Researcher: The site on YxiS, a protein from Bacillales, mixes hydrophobic helix surfaces with acidic side chains and a stretch of loop backbone. A binder has to cover the greasy parts without stranding polar groups away from water. Ours is a nanobody.

The target sequence is: MNSKEMEQIIIERYKQDEDTMILVFAQWCVNHGLDAVELYMRAYPHQVSNGRLLETLALTAPKEEAGDIDDETVLQVLSLFGNEELAFVVSEEIDRRLKNNR

The starting nanobody is: QVQLQESGGGLVQAGGSLRLSCAASGRTSILFVIGWFRQAPGKEREFVAAISGISSSTKYVDSVKGRFTISRDNSKNTVYLEMNSLKPEDTAVYYCGADRSPLRISTRPEDYDYWGQGTQVTVSS

Predicted starting complex, target first:
């Protein structure tokens, strides 16, 4: 295996992990009745495309089938991929929910 | 890249208990479902139990419900299979596998991309 072939394998694995991270975020939004596109645009107002997010939203399931996703888990996953702006937006929504439920 | 290492197998008398561990390495291991499968001689690898790294979801094959408990410690990147009330028919090589599908738990071995080397569990009469 040459270095170009290894590079392609590494790129594909990273893309798969990114897609999975986006799915976790999207499913967490579904579970809490949140608009994932709105939160994403709030975190990244300069991006012109959210096509990967829209494709990923089609893969989400009702909360009853997907199971609960802890707030701390979604924040951990976003931070793992360096998505601190989205993690901050998510943390703001968590704070709003906790204040409303208290 | 996820690497998996099983441990905790051994010989135990019927009615006894064992705890298997599956240590996962790699930064993204939390994105994977970790599943335990077992293979007896001359048989195909069969599903035992699995747990999501992301959600509260677990799944068990019916024959182990109430006897086996799967759990995870994400701080140690380790999944445990607590096996109680062991029976001779539980004798097998136990494998942990990883499937990049955090929202759904598959019971099919072909859906799991990474595997450990296996640990032998022998339950004597």
């Amino acid at each position: 295996m040459n270095s170009k072939e290894m590079e392609q394998i590494i790129i594909e694995r990273y893309k798969q992990d990114e897609d999975t991270m986006i799915l976790v975020f999207a499913q967490w939004c579904v579970n809490h009745g949140l608009d994932a596109v709105e939160l994403y645009m709030r975190a990244y107002p300069h991006q012109v495309s959210n096509g990967r997010l829209l494709e990923t939203l089609a893969l989400t399931a009702p909360k009853e089938e997907a199971g609960d996703i802890d707030d701390e888990t979604v924040l951990q996953v976003l931070s793992l991929f360096g998505n601190e702006e989205l993690a901050f937006v998510v943390s703001e929504e968590i704070d709003r929910r906790l204040k409303n439920n208290r | 890249q996820v690497q998996l290492q099983e441990s905790g197998g051994g010989l135990v008398q019927a009615g006894g208990s064992l705890r298997l561990s599956c240590a996962a390495s790699g930064r993204t291991s939390i994105l994977f479902v970790i599943g335990w499968f077992r293979q007896a001689p001359g048989k195909e690898r069969e599903f035992v139990a699995a747990i999501s790294g992301i959600s509260s979801s677990t799944k068990y094959v019916d024959s182990v419900k109430g006897r086996f408990t799967i759990s995870r410690d994400n701080s140690k990147n380790t999944v445990y299979l607590e096996m109680n009330s062991l029976k001779p028919e539980d004798t097998a090589v136990y494998y942990c596998g990883a499937d990049r599908s955090p929202l759904r738990i598959s019971t099919r071995p072909e859906d799991y991309d990474y595997w450990g080397q296996g640990t032998q569990v022998t339950v004597s009469s």

Modeller: The structures are model-generated, and every effect on binding is predicted from them, not measured. Numbering runs sequentially along each chain, with no antibody scheme. The nanobody's CDR1 lies against target residues including Asp17, Val77 and Phe81, CDR2 meets the target loop around Gly67, and CDR3 follows the helical surface from Gln16 to Gln27. Each candidate is compared with its parent, the best design so far.

Researcher: Take T28P/I30L in CDR1. Thr28 rests against the target's Asp17 and hydrogen-bonds to it, while Ile30 touches the target's Gln76 and Val77. What happens?

Modeller: This candidate is far less likely to bind, by the model, and has no reliable docked arrangement. Proline removes a hydroxyl and constrains the backbone, which may be the trouble, but its effect cannot be separated from the leucine's.

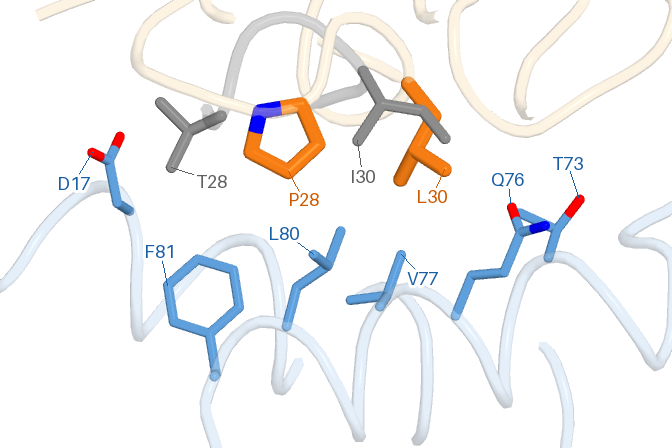
T28P/I30L near target Asp17, Gln76 and Val77, with old side chains gray, new ones orange and target residues blue. These views use one predicted model apiece and draw its polar contacts as dashes; a bond that most other predictions lack is treated as absent in the text.

Researcher: In CDR3, Pro102 only grazes the target's Thr20. What does P102A do?

Modeller: It is predicted to be harmless, but brings no gain, so the parent stays. Alanine grazes Thr20 too, suggesting that the proline ring contributes little in this design.

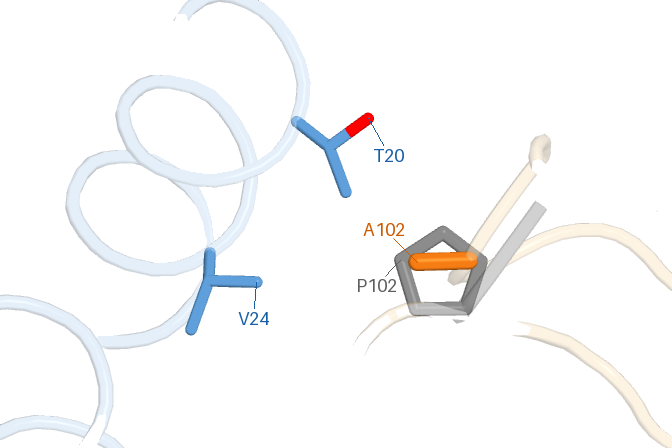
P102A beside target Thr20 and Val24.

Researcher: Leu31 in CDR1 sits among the target's Asp17, Thr20, Val77 and Phe81. How does L31R fare?

Modeller: Computed binding goes down sharply, and the nanobody cannot be placed with confidence. Although an aspartate is nearby, this patch is largely nonpolar and probably accommodates a long, charged side chain poorly.

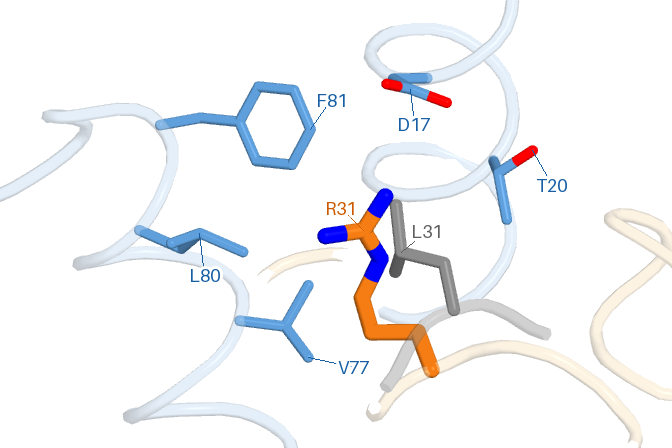
L31R laid onto the parent's pose, near target Asp17, Thr20, Val77 and Phe81.

Researcher: And the opposite charge, L31D, in place of that same leucine?

Modeller: That is predicted to destabilize the complex greatly, again leaving no dependable pose. With both charges disfavored, the likely need is for a hydrophobic side chain covering the target's Val77 and Phe81. Leu31 stays.

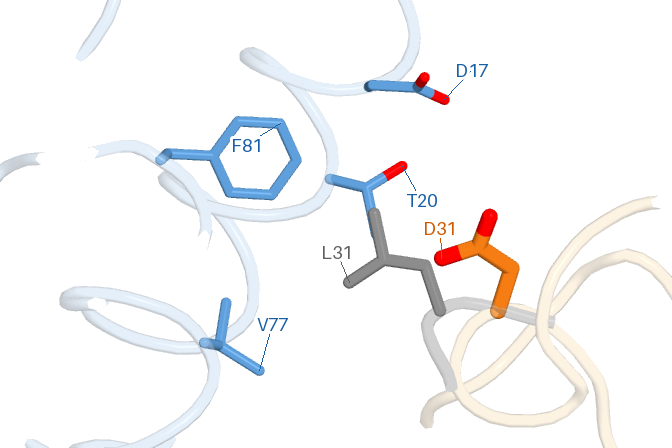
L31D among target Asp17, Thr20, Val77 and Phe81.

Researcher: S57V/L103I changes two loops. Ser57 in CDR2 brushes the target's Ala66 and Gly67, and Leu103 in CDR3 leans on its Leu23 and Gln27. What is the prediction?

Modeller: The pair is predicted to improve binding and becomes the parent. Ile103 keeps the leucine's partners and adds the target's Ala66, while Val57 only skims Glu65, Ala66 and Gly67. Branching closer to the backbone may help Ile103 fit between helix and loop, though neither replacement can take the credit alone.

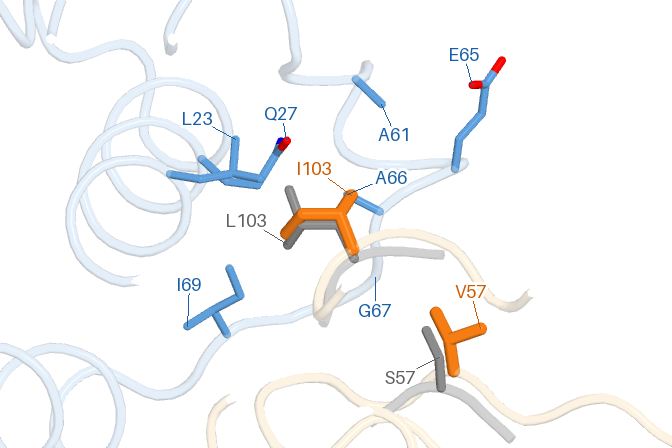
S57V/L103I with target Leu23, Gln27, Glu65, Ala66 and Gly67.

Researcher: In this parent, Ser55 of CDR2 hydrogen-bonds to the backbone of the target's Ala66. What about S55F?

Modeller: It is predicted to be very harmful, and no convincing complex emerges. Phenylalanine has no hydroxyl to make that bond, which plausibly loosens CDR2 from the target loop.

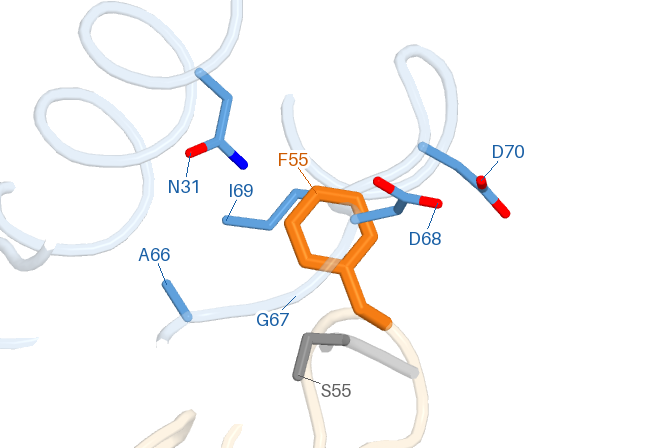
S55F superimposed on the parent's pose, beside target Ala66, Gly67 and Asp68.

Researcher: S55R exchanges the same serine for a side chain that can also donate hydrogen bonds. How does it compare?

Modeller: By the model, it is much less likely to bind than the parent, and its placement is uncertain. Arginine's donors lie far out along the side chain, probably too far to reproduce serine's short link to the target backbone.

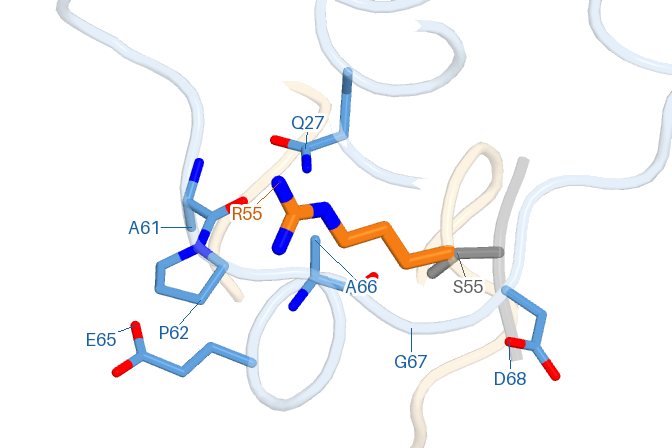
S55R laid onto the parent's pose, near target Glu65, Ala66, Gly67 and Asp68.

Researcher: Next door in CDR2, Ile54 now contacts the target's Val24 and Thr73. What follows from I54V?

Modeller: Computed binding goes up, and the replacement is carried forward. Val54 keeps both partners, and the binder's Val57 now settles against the target's Ala66. Trimming a carbon may let CDR2 seat more closely while preserving its hydrophobic contact.

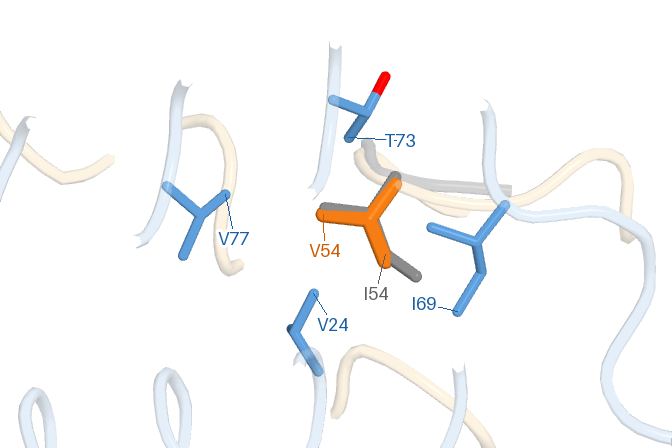
I54V with target Val24, Ile69, Thr73 and Val77.

Researcher: With Val54 in place, Ser55 still bonds to the target's Ala66 backbone and also lies against Gly67. What does S55M give?

Modeller: Methionine is predicted to impair binding severely, with no trustworthy pose to inspect. It is flexible and uncharged, but apparently neither property makes up for the missing hydroxyl.

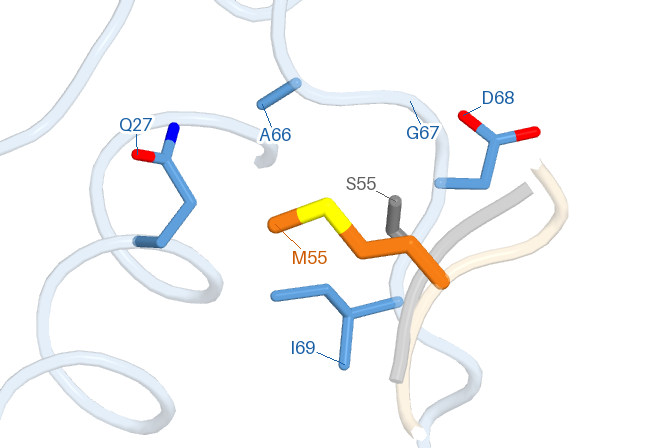
S55M near target Gln27, Ala66, Gly67 and Asp68.

Researcher: Ile103 in CDR3 spans the target's Leu23, Gln27 and Ala66. How about I103P?

Modeller: A large destabilization of the complex is predicted. Pro103 retains only Ala66, and the neighboring binder residue Pro102 loses its own contact with Leu23. The compact ring probably cannot reach the helix, and it may bend CDR3 as well.

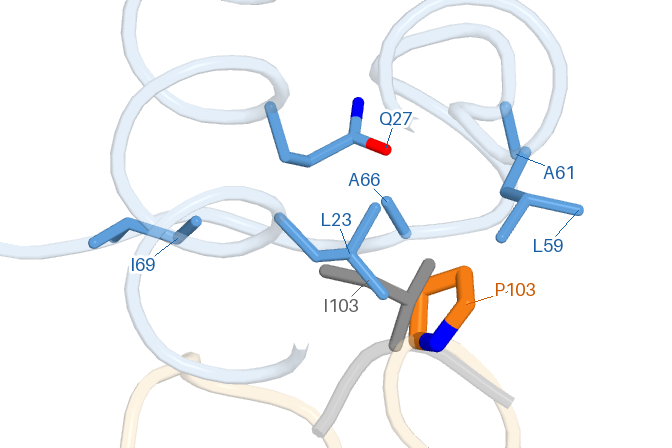
I103P with target Leu23, Gln27 and Ala66.

Researcher: Back in CDR1, Ile30 rests on the target's Val77. What is the effect of I30D?

Modeller: Computed binding falls a long way. Asp30 finds no lasting partner. The binder's Arg27 leaves target Leu80 for a salt bridge with Asp17, and the binder's Leu31 loses touch with that aspartate. New contacts from Val54 to target Ile69 and from the Arg100 backbone to target Thr20 do not compensate. A carboxylate beside a nonpolar surface seems to displace CDR1.

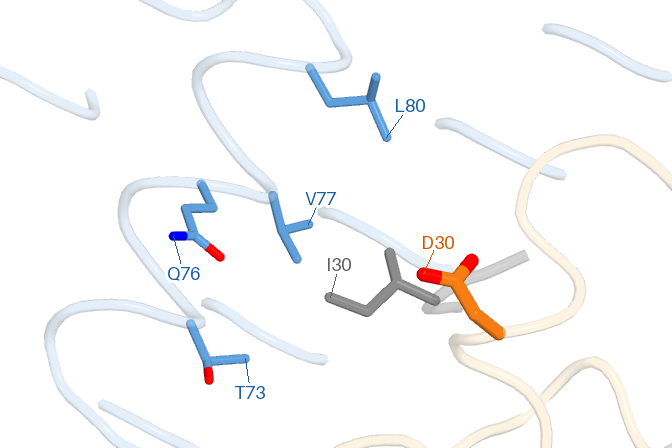
I30D near target Thr73, Gln76, Val77 and Leu80.

Researcher: S55G removes the serine side chain that meets the target's Ala66 and Gly67. Where does that lead?

Modeller: To a candidate far less likely to bind, by the model, and without a well-defined pose. Glycine cannot crowd anything, so bulk alone does not explain this position. Every replacement here lacks the hydroxyl, which points to serine's hydrogen bond as the important feature.

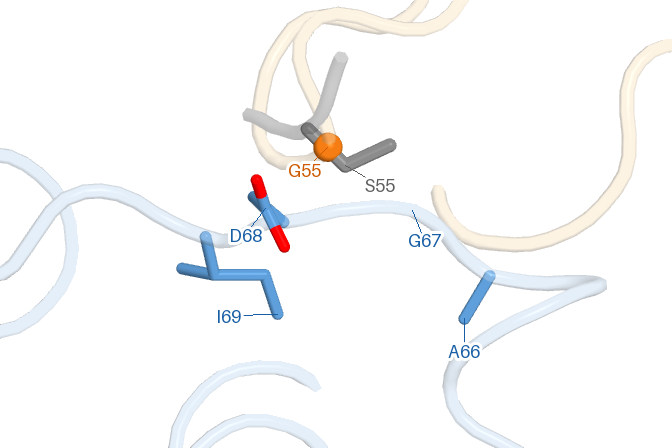
S55G beside target Ala66, Gly67, Asp68 and Ile69.

Researcher: Consider L31Y/P102Y. Leu31 contacts the target's Asp17, Thr20, Val77 and Phe81, and in this parent Pro102 lies against its Thr20, Leu23 and Val24.

Modeller: Together they are predicted to be very harmful, and no reliable interface forms. Two large rings may overfill the space around Thr20, although either tyrosine could be responsible alone.

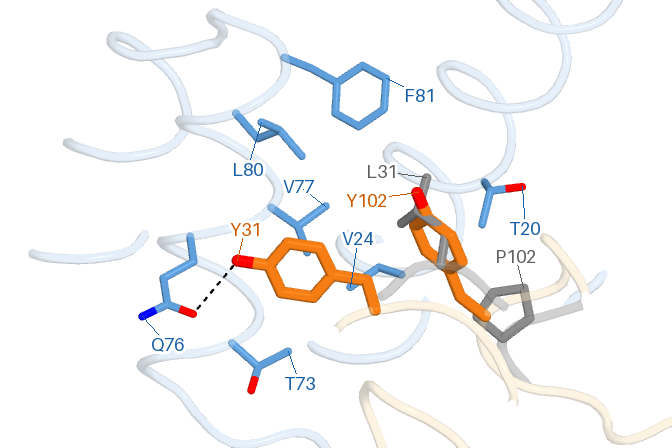
L31Y/P102Y with target Thr20, Val24, Val77 and Phe81.

Researcher: What about S56E/R100A? Ser56 in CDR2 hydrogen-bonds to the backbone of target Asp68 through both its backbone and its side chain. Arg100 in CDR3 lies along target Gln16 and Thr20, hydrogen-bonds to Gln16 and forms a salt bridge with Asp17.

Modeller: Computed binding drops steeply. Glu56 hardly reaches Asp68, and Ala100 offers just a backbone hydrogen bond to Thr20. The binder's Ile30 and Leu31 lose target Val77 and Asp17 respectively, though its Arg104 gains a salt bridge to Glu65. Losing polar anchors in both loops is a likely cause, but their shares are unknown.

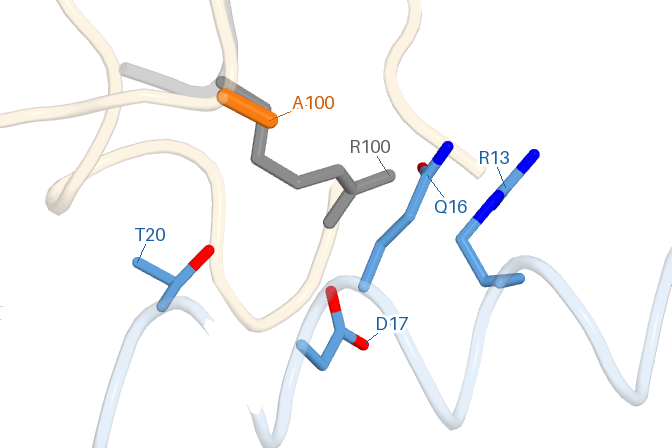
R100A with target Arg13, Gln16, Asp17 and Thr20.

Researcher: Val57 in CDR2 sits against the target's Ala66. How does V57I do?

Modeller: It is predicted to stabilize the complex, and this candidate becomes the parent. Ile57 still touches Ala66, while Arg104 in CDR3 gains a hydrogen bond to the backbone of target Leu59. The larger side chain may adjust how the loops sit, but its own contacts do not explain the gain.

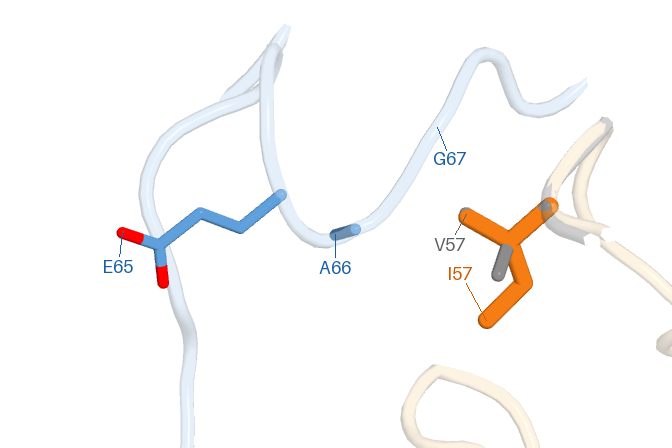
V57I beside target Glu65, Ala66 and Gly67.

Researcher: Ser56 still holds the target's Asp68 backbone, and Arg100 its Gln16, Asp17 and Thr20. What happens with S56E/R100K, which keeps a positive charge at position 100?

Modeller: The pair is predicted to impair binding greatly, leaving the pose unresolved. Lysine may not reproduce arginine's hydrogen bonding, or Glu56 may be repelled by the acidic target loop. Both candidates containing S56E fare poorly, so lysine cannot be judged separately.

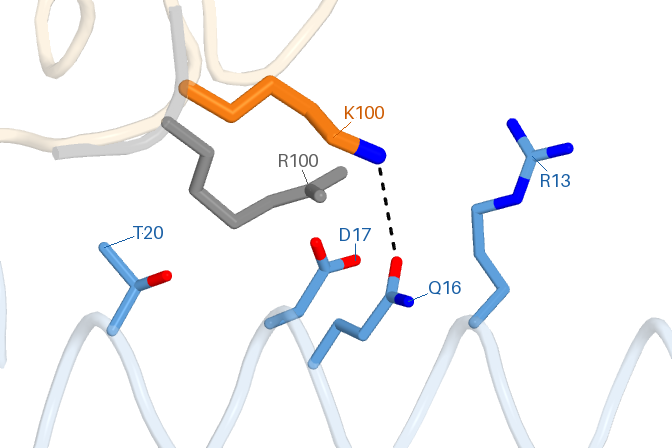
R100K near target Arg13, Gln16, Asp17 and Thr20.

Researcher: And R100W alone, replacing the arginine that pairs with the target's Asp17?

Modeller: This is predicted to be strongly harmful. Trp100 still lies on target Gln16 and Thr20 and hydrogen-bonds to Thr20, but the salt bridge and the bond to Gln16 are gone. The binder's Thr28 and Leu31 also lose Asp17, suggesting that arginine helps hold that aspartate where CDR1 can meet it.

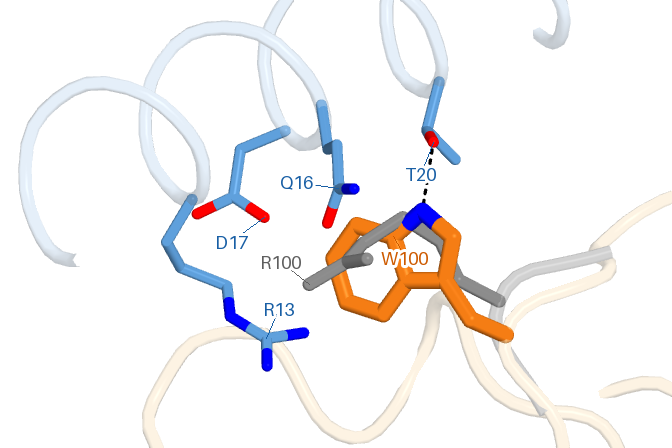
R100W among target Arg13, Gln16, Asp17 and Thr20.

Researcher: Which design comes out best overall?

Modeller: The one carrying I54V/S57I/L103I. By the model, it is far more likely to bind than the starting nanobody, and its interface is predicted with confidence.

Its sequence is: QVQLQESGGGLVQAGGSLRLSCAASGRTSILFVIGWFRQAPGKEREFVAAISGVSSITKYVDSVKGRFTISRDNSKNTVYLEMNSLKPEDTAVYYCGADRSPIRISTRPEDYDYWGQGTQVTVSS

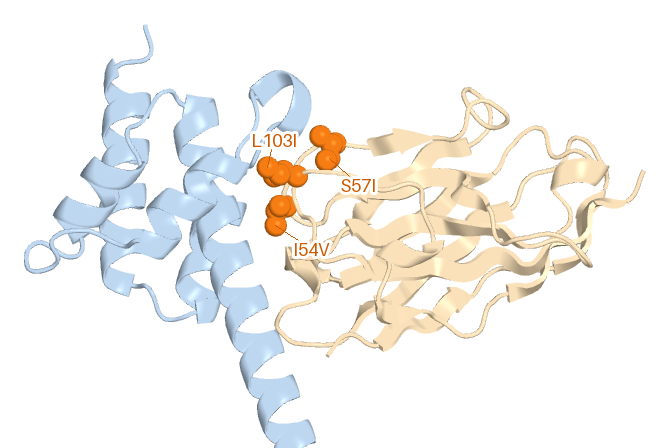
The whole final complex, with the target pale blue, the binder pale orange and side chains that differ from the start as orange spheres.

Researcher: So what does this target want from a binder?

Modeller: The predictions favor hydrophobic packing held between polar anchors. On the helical side, the binder's Arg100 and Thr28 engage target Asp17. At the target loop, the small hydroxyl side chains of Ser55 and Ser56 bond to the backbone of Ala66 and Asp68. For packing, they favor aliphatic residues: Leu31 against target Val77 and Phe81, Val54 against Val24 and Thr73, Ile57 against Ala66, and Ile103 reaching from Leu23 and Gln27 to Thr60 and Ala66.

They disfavor charge at binder position 31, aspartate at 30, proline at 103, tryptophan at 100 and every alternative tried for Ser55. The predicted gains come from modest changes in side-chain size and branching, with the polar anchors left intact.